# Nanobody design against a Planctomycetota lipoyl-binding domain

The starting design is a nanobody (VHH) of 119 residues, and it has no reliably predicted position on its target, a lipoyl-binding domain-containing protein from Planctomycetota. Every structure and effect described here is computed, not measured.

Target sequence, possibly one domain of the protein: MIKEVTLPKISDNVDTGQVIDVLVDVGDTVDEEQSLIELETEKATFEVPSPIKGKISEIDIHKGDEIRTGQMIMKIDTEQEE

Starting nanobody: QVQLVESGGGLVQAGGSLRLSCAASGITDDNYRMGWYRQAPGKERELVAGIILIVDYTYYADSVKGRFTISRDNAKNTVYLQMNSLKPEDTAVYYCAAGRSKARRYSYWGQGTQVTVSS

The predicted pose of the binder on its target:
């Protein structure tokens, strides 16, 4: 099953960030909490973890992009649906 | 040294609510990630929810999204998991975990607290 990964709410008054790096490629298998991107916000730089386990099927963002809360960043094939 | 103590587990009927607490000692700055994992007998440990303290960034496993909320008490280095609309499949031992924000895995784990949801 393909799941969309979106950027959830960061903190109050922080709703955007700049993608410093994309840490995965299409075709990679990721575990829960594995870092997907490095994001810089005005409050801090941190790595955005995957909330789900699966294979990266699509990456919709690039290094240097400014992204915001609620924006889809990737799609992951979870293989959970039997 | 970081030490984590879970509390708040118990027996509850389906549809009910519980609030788990994780008291942390030894966390001296906000450069930590904390989270909740659970493990049912015979199953792999799985992510429930996590929080990156410096930015208050929260994230959830799909199976609990909309039902569970992770939060923290800024004054006491305590992380909470509010569990609503509990289902029998939520039955597990729930573990609190912590690690440095940039570490890929948690270095510190609690002993776990049992949550049992009866139908």
């Amino acid at each position: 099953m393909i799941k969309e990964v979106t950027l959830p709410k960061i903190s109050d008054n922080v709703d955007t960030g700049q993608v410093i790096d994309v840490l995965v490629d299409v075709g990679d298998t990721v575990d829960e909490e594995q870092s997907l991107i490095e994001l810089e916000t005005e409050k801090a730089t941190f790595e955005v973890p995957s909330p789900i386990k699966g294979k990266i099927s699509e990456i919709d963002i690039h290094k240097g992009d400014e992204i915001r809360t609620g924006q889809m960043i990737m799609k992951i094939d979870t293989e959970q649906e039997e | 040294q970081v030490q984590l103590v879970e509390s708040g587990g118990g027996l509850v009927q389906a549809g009910g609510s519980l609030r788990l607490s994780c008291a942390a000692s030894g966390i001296t700055d906000d450069n930590y990630r904390m989270g909740w994992y659970r493990q049912a007998p015979g199953k792999e440990r799985e992510l429930v929810a996590g929080i990156i303290l410096i930015v208050d960034y929260t994230y959830y496993a799909d199976s609990v999204k909309g039902r569970f909320t992770i939060s923290r008490d800024n004054a006491k280095n305590t992380v909470y998991l509010q569990m609503n609309s509990l289902k029998p499949e939520d039955t597990a031992v729930y573990y609190c975990a912590a690690g440095r924000s940039k570490a890929r895995r948690y270095s510190y784990w609690g002993q776990g607290t049992q949550v049992t949801v009866s139908s």

Residues are numbered sequentially along each chain, without an antibody numbering scheme. Each candidate is compared with the parent, the best design up to that point.

## I54Y and D56F

If the binder takes on I54Y and D56F, its engagement with the target will likely be impaired. Both put aromatic rings into CDR2, and the second removes a negative charge. Neither parent nor candidate docks convincingly, so contacts cannot explain the drop.

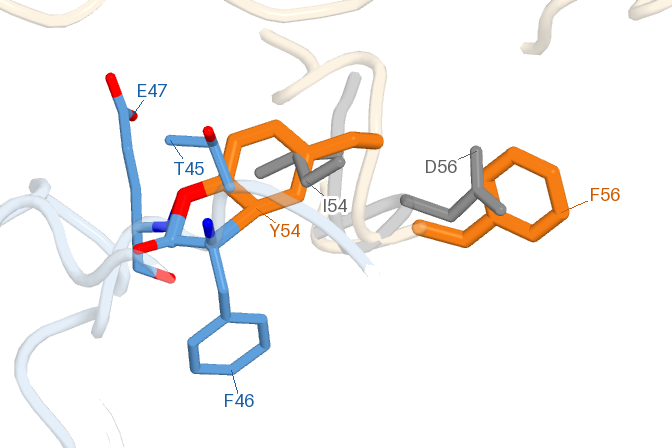
I54Y and D56F near target T45, F46 and E47, with the old binder laid onto the new pose, old side chains gray, new ones orange and target residues blue. Each close-up shows one of several predicted models, with close polar atoms joined by dashes; the description keeps to bonds found in a majority of the models.

## I54F and V55Y

I'd call I54F with V55Y a predicted loser for binding. Adjacent branched residues in CDR2 become larger aromatics, but the binder's placement stays uncertain and offers no structural explanation.

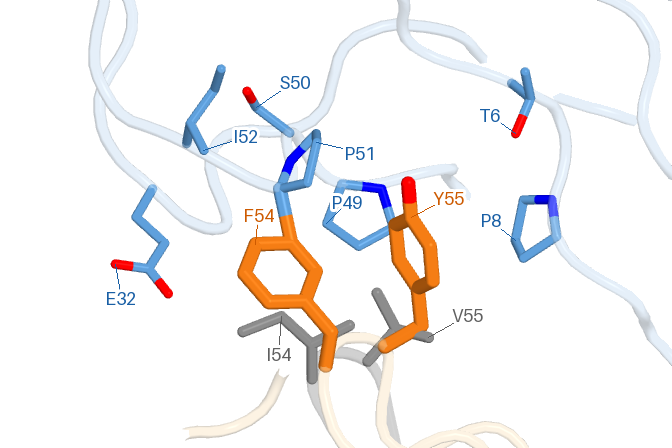
I54F and V55Y near target P8, E32 and P49 to I52, with the old binder laid onto the new pose.

## R33Y and K102N

As a result of R33Y and K102N, predicted affinity decreases. The changes remove positive charges from CDR1 and CDR3. That may be unhelpful against an acidic target, though there is no dependable pose to support the idea.

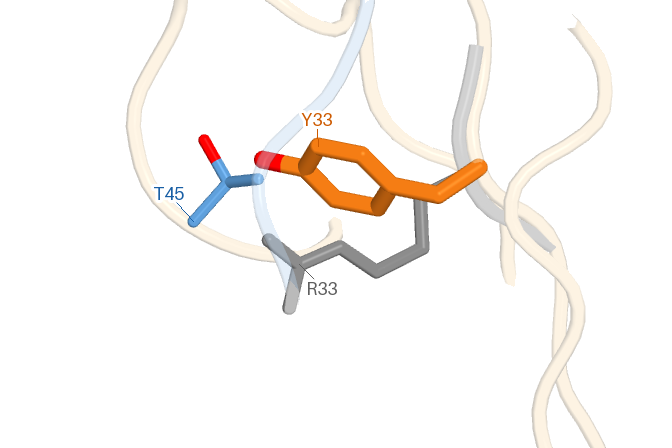
R33Y near target T45, with the old binder laid onto the new pose.

## R33Q and Y59N

The modelled grip of the R33Q, Y59N variant loosens. Neutral amides replace a CDR1 arginine and a CDR2 tyrosine. The binder again finds no clear site, and the starting design remains the parent.

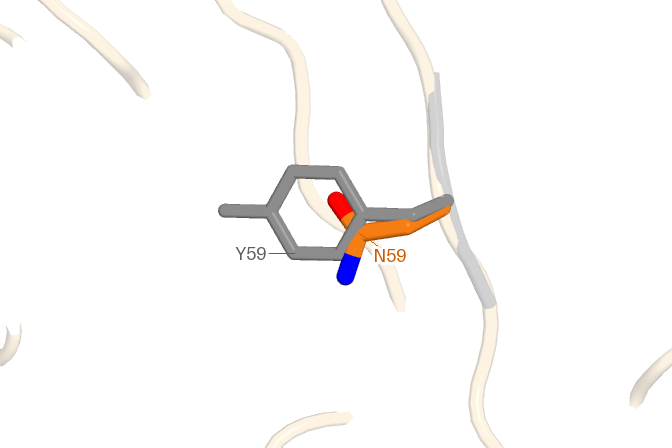
Y59N, with the old binder laid onto the new pose and no target residue close enough to draw.

## V55I and S101D

As for V55I and S101D, the binder is expected to bind better, and a credible pose appears. In CDR2, I55 rests against target S11, K43 and F46 and makes a backbone hydrogen bond to S11. D101 in CDR3 has no lasting target contact. Isoleucine's extra carbon may help seat the loop, but the changes are not tested separately. Both carry forward.

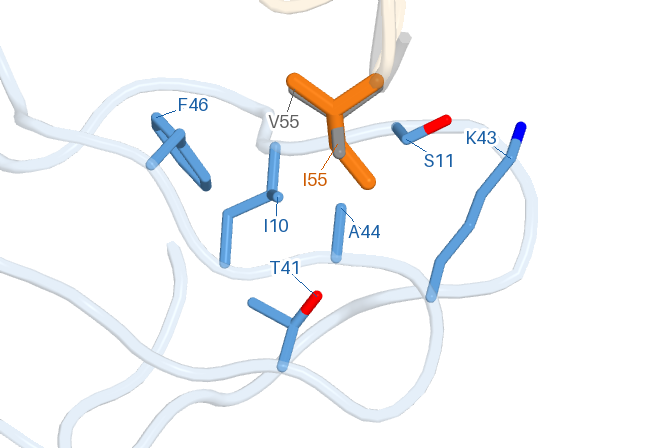
V55I among target I10, S11, T41, K43, A44 and F46.

## Y57V and Y59H

With Y57V and Y59H, predicted binding heads sharply downward. In the parent's CDR2, Y57 covers target P8, I10 and F46, while Y59 lies against target P49 and E33 and hydrogen bonds to the glutamate. The candidate has no reliable pose, plausibly because the smaller side chains cannot span these surfaces.

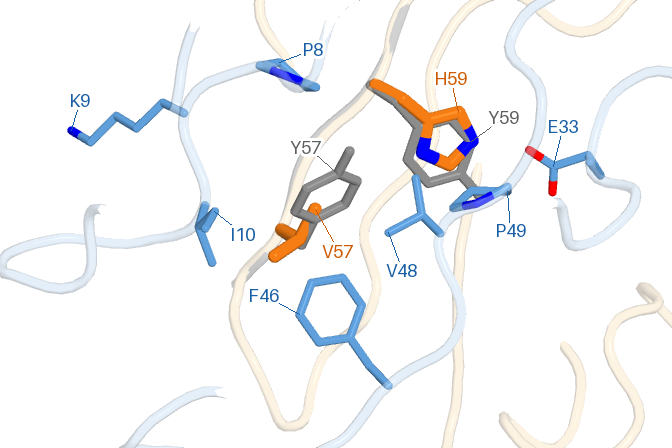
Y57V and Y59H laid onto the parent's pose, near target P8, I10, E33, F46 and P49.

## R33E and D56P

If the binder takes on R33E and D56P, its engagement will likely be severely impaired. Binder R33 hydrogen bonds to the backbone of target E33 and E47, whereas D56 only grazes target I10 and S11. Glutamate cannot donate those bonds, and proline constrains the CDR2 backbone. Either could explain why the pose is lost.

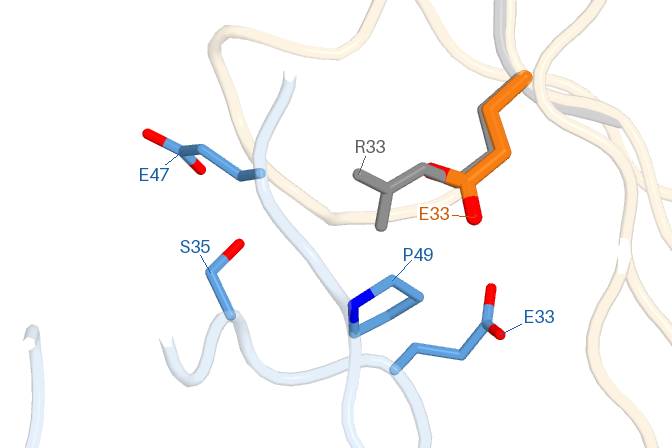
R33E laid onto the parent's pose, near target E33, S35, E47 and P49.

## I55F and Y59M

I'd call I55F with Y59M a heavy loser for predicted binding, and the placement becomes uncertain. Phenylalanine may be too bulky where I55 fits against target S11, K43 and F46. Methionine, meanwhile, lacks the hydroxyl that Y59 can offer target E33.

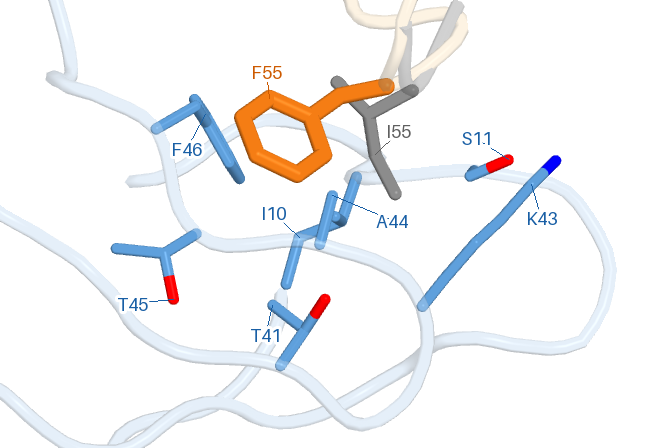
I55F laid onto the parent's pose, near target S11, K43, A44 and F46.

## K102E and Y106R

As a result of K102E and Y106R, predicted affinity decreases. In the parent's CDR3, K102 forms a salt bridge with target E38 and leans on target E47, while Y106 touches and hydrogen bonds to target E33. The candidate has no convincing pose. Repulsion between the new glutamate and the lysine's former acidic partners is a plausible cause.

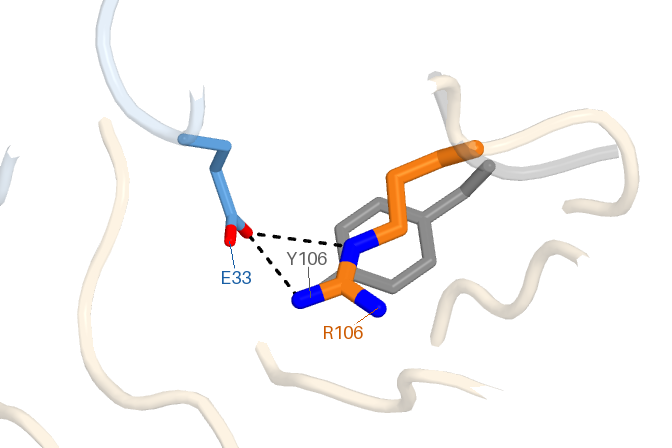
Y106R beside target E33.

## R104S and Y106R

The modelled grip of the R104S, Y106R variant tightens. Binder R106 replaces the tyrosine's hydrogen bond to target E33 with a salt bridge, while position 104 has no consistent contact before or after. Binder R33 also gains a hydrogen bond to target S35 and packing against target P49.

Since Y106R appears in both this candidate and the last, K102E looks the likelier cause of that earlier loss, although R104S may contribute here. R104S and Y106R carry forward.

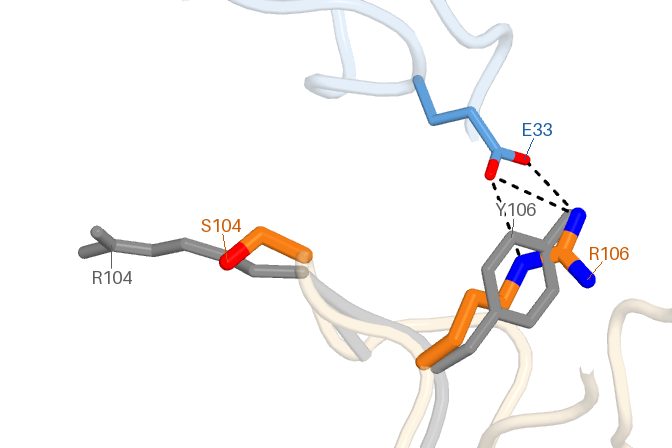
R104S and Y106R, with target E33.

## I52V

As for I52V, the binder ends up binding better in the prediction. The CDR2 valine keeps the isoleucine's contacts with target F46 and P49, and the gains appear nearby: binder I55 reaches target T41, and binder Y57 reaches target V48 and P49. Trimming one carbon probably lets the loop settle closer. The change carries forward.

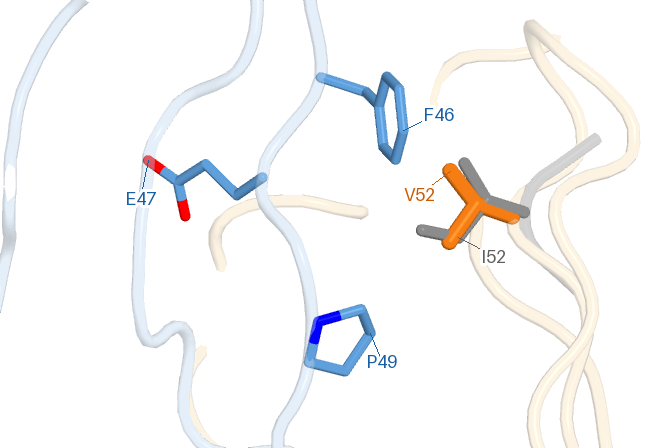
I52V near target F46, E47 and P49.

## I55V and R106Y

With I55V and R106Y, which restore two starting residues, predicted binding turns steeply downward. V55 touches target I10, A44 and F46 but loses S11, T41 and K43, including the hydrogen bond to S11. Y106 returns to a hydrogen bond with target E33 in place of the salt bridge.

Binder E44 also loses its salt bridge to target K53, and binder Y57 leaves target L7. The result supports keeping I55 and R106 together without showing which matters more.

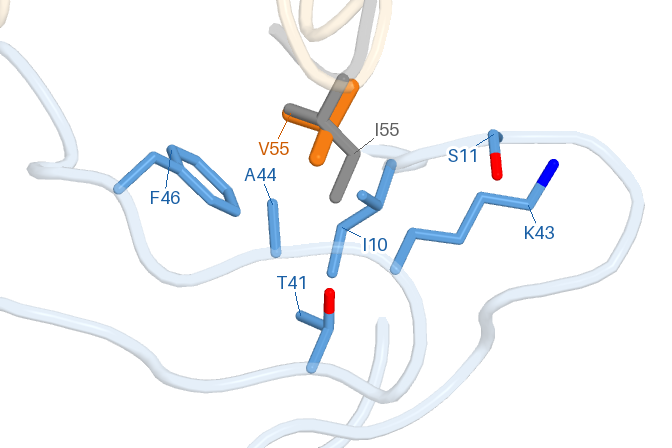
I55V among target I10, S11, T41, K43, A44 and F46.

## R105E

If the binder takes on R105E, its engagement will likely be preserved. This CDR3 arginine only brushes target D31, and the glutamate makes no lasting contact. Binder R106 loses its packing against target E33 at little apparent cost. Position 105 seems peripheral enough to tolerate charge reversal, and the parent stays.

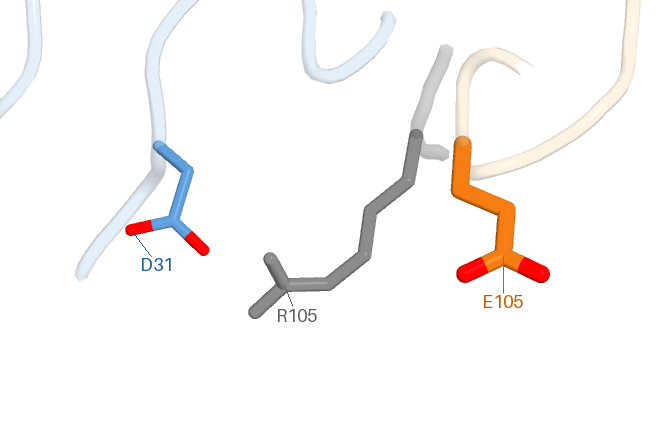
R105E near target D31.

## Y57H and K102M

I'd call Y57H with K102M a major loser for predicted binding, with no reliable pose remaining. Binder Y57 by now spans target L7, P8, I10, F46, V48 and P49, a nonpolar patch that a smaller, more polar histidine probably covers poorly. Methionine also removes the positive charge of K102 beside target E47, so the cause may be shared.

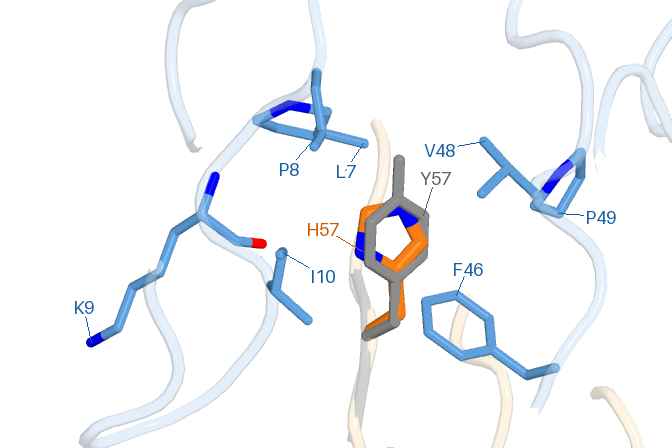
Y57H laid onto the parent's pose, near target L7 to I10, F46, V48 and P49.

## T58L and R105E

As a result of T58L and R105E, predicted affinity increases. Because R105E alone is neutral on the same parent, the gain points to T58L in CDR2, at least alongside E105. The contacts do not explain it: leucine, like threonine, only skims target P8, and E105 gives up the arginine's faint contact with target D31. Both carry forward.

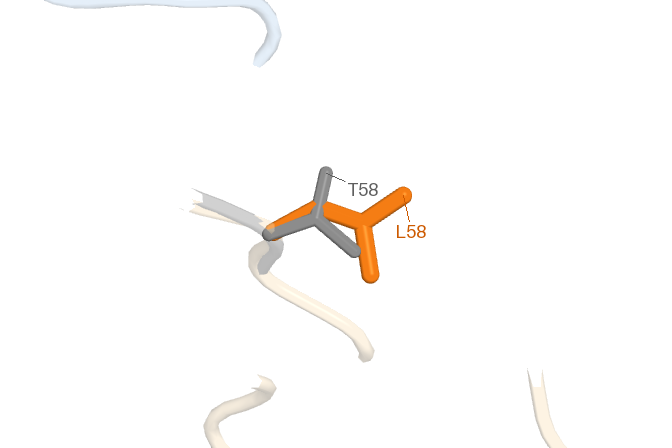
T58L, with no target residue close enough to draw.

## L58Y and Y59R

The modelled grip of the L58Y, Y59R variant loosens greatly, and the pose shifts. Y58 loses the light touch on target P8. R59 lies against target E32 and E33 and forms a salt bridge with E33, but gives up the tyrosine's packing on target P49.

In the new position, binder N31 hydrogen bonds to the backbone of target T45, and binder I54 gains a backbone hydrogen bond with target S11 and contact with F46. However, binder R33 leaves target P49, and framework Y37 loses its hydrogen bond and packing with target E33. The new contacts apparently do not make up for the disturbed ones.

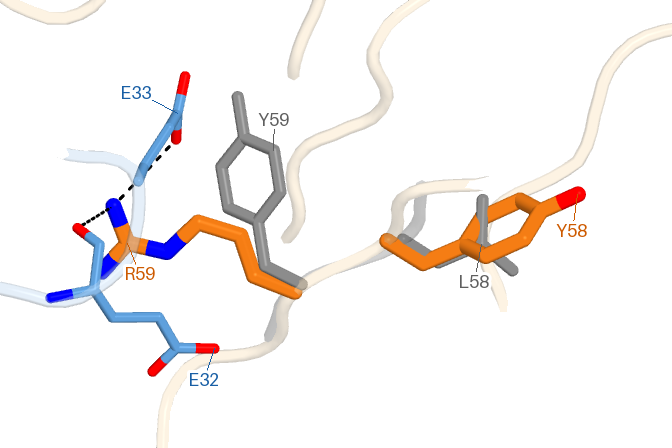
L58Y and Y59R near target E32 and E33, with the old binder laid onto the new pose.

## R33W and I55D

As for R33W and I55D, the binder is expected to bind far worse and no longer docks convincingly. Tryptophan is unlikely to reproduce the hydrogen bonds from binder R33 to target S35 and the backbone of target E33 and E47. Aspartate puts a charge where I55 nestles against target T41, A44 and F46. Either change could be costly.

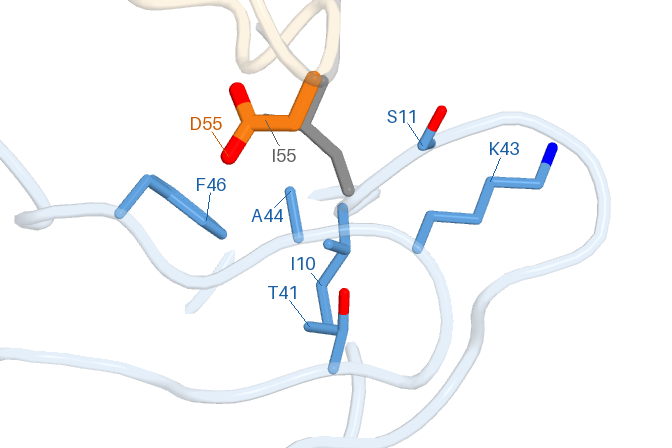
I55D laid onto the parent's pose, near target S11, T41, K43, A44 and F46.

## The final design

The best design carries I52V, V55I, T58L, S101D, R104S, R105E and Y106R. It is predicted to bind far better than the start, with a confidently modelled interface.

Final sequence: QVQLVESGGGLVQAGGSLRLSCAASGITDDNYRMGWYRQAPGKERELVAGIVLIIDYLYYADSVKGRFTISRDNAKNTVYLQMNSLKPEDTAVYYCAAGRDKASERSYWGQGTQVTVSS

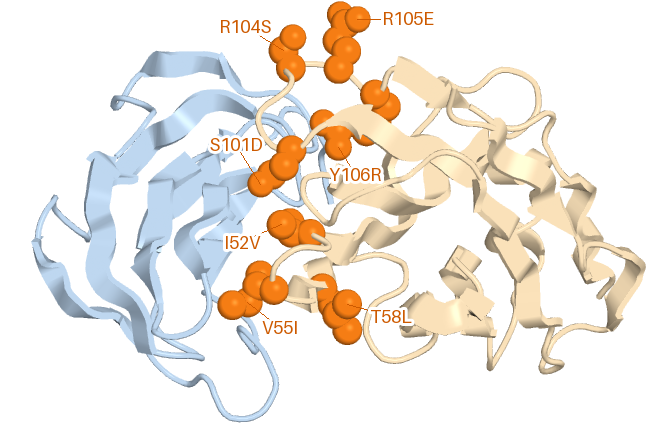
The final complex, with the target pale blue, the binder pale orange and side chains that differ from the start as orange spheres.

## What this target wants

The predictions favor a close, nonpolar fit between CDR2 and the target strand running from A44 to P49, together with the loop from L7 to S11. On the binder, that means a compact valine at 52, isoleucine at 55 and tyrosine's broad ring at 57, with I54 resting on target A44. Leucine is favored at 58 for reasons the contacts leave open.

Around target E33, the predictions favor hydrogen bond donors: binder R33, Y37 and Y59, with R33 and Y59 also covering target P49. Binder K102 suits the acidic surface at target E47. Arginine is favored at 106, though it is not among the final model's main contacts. The framework contributes too, with binder L47 against target E32, E33 and P51, and salt bridges from binder E44 to target K53 and binder D62 to target K3.

The changes to avoid are replacements of binder R33, Y57, Y59 or K102, and aromatic, acidic or smaller residues in place of I55. Every such candidate is predicted to bind worse, though each carries a second change, so the individual costs are inferred. Binder positions 101, 104 and 105 make no steady target contact and look like the safest places to vary.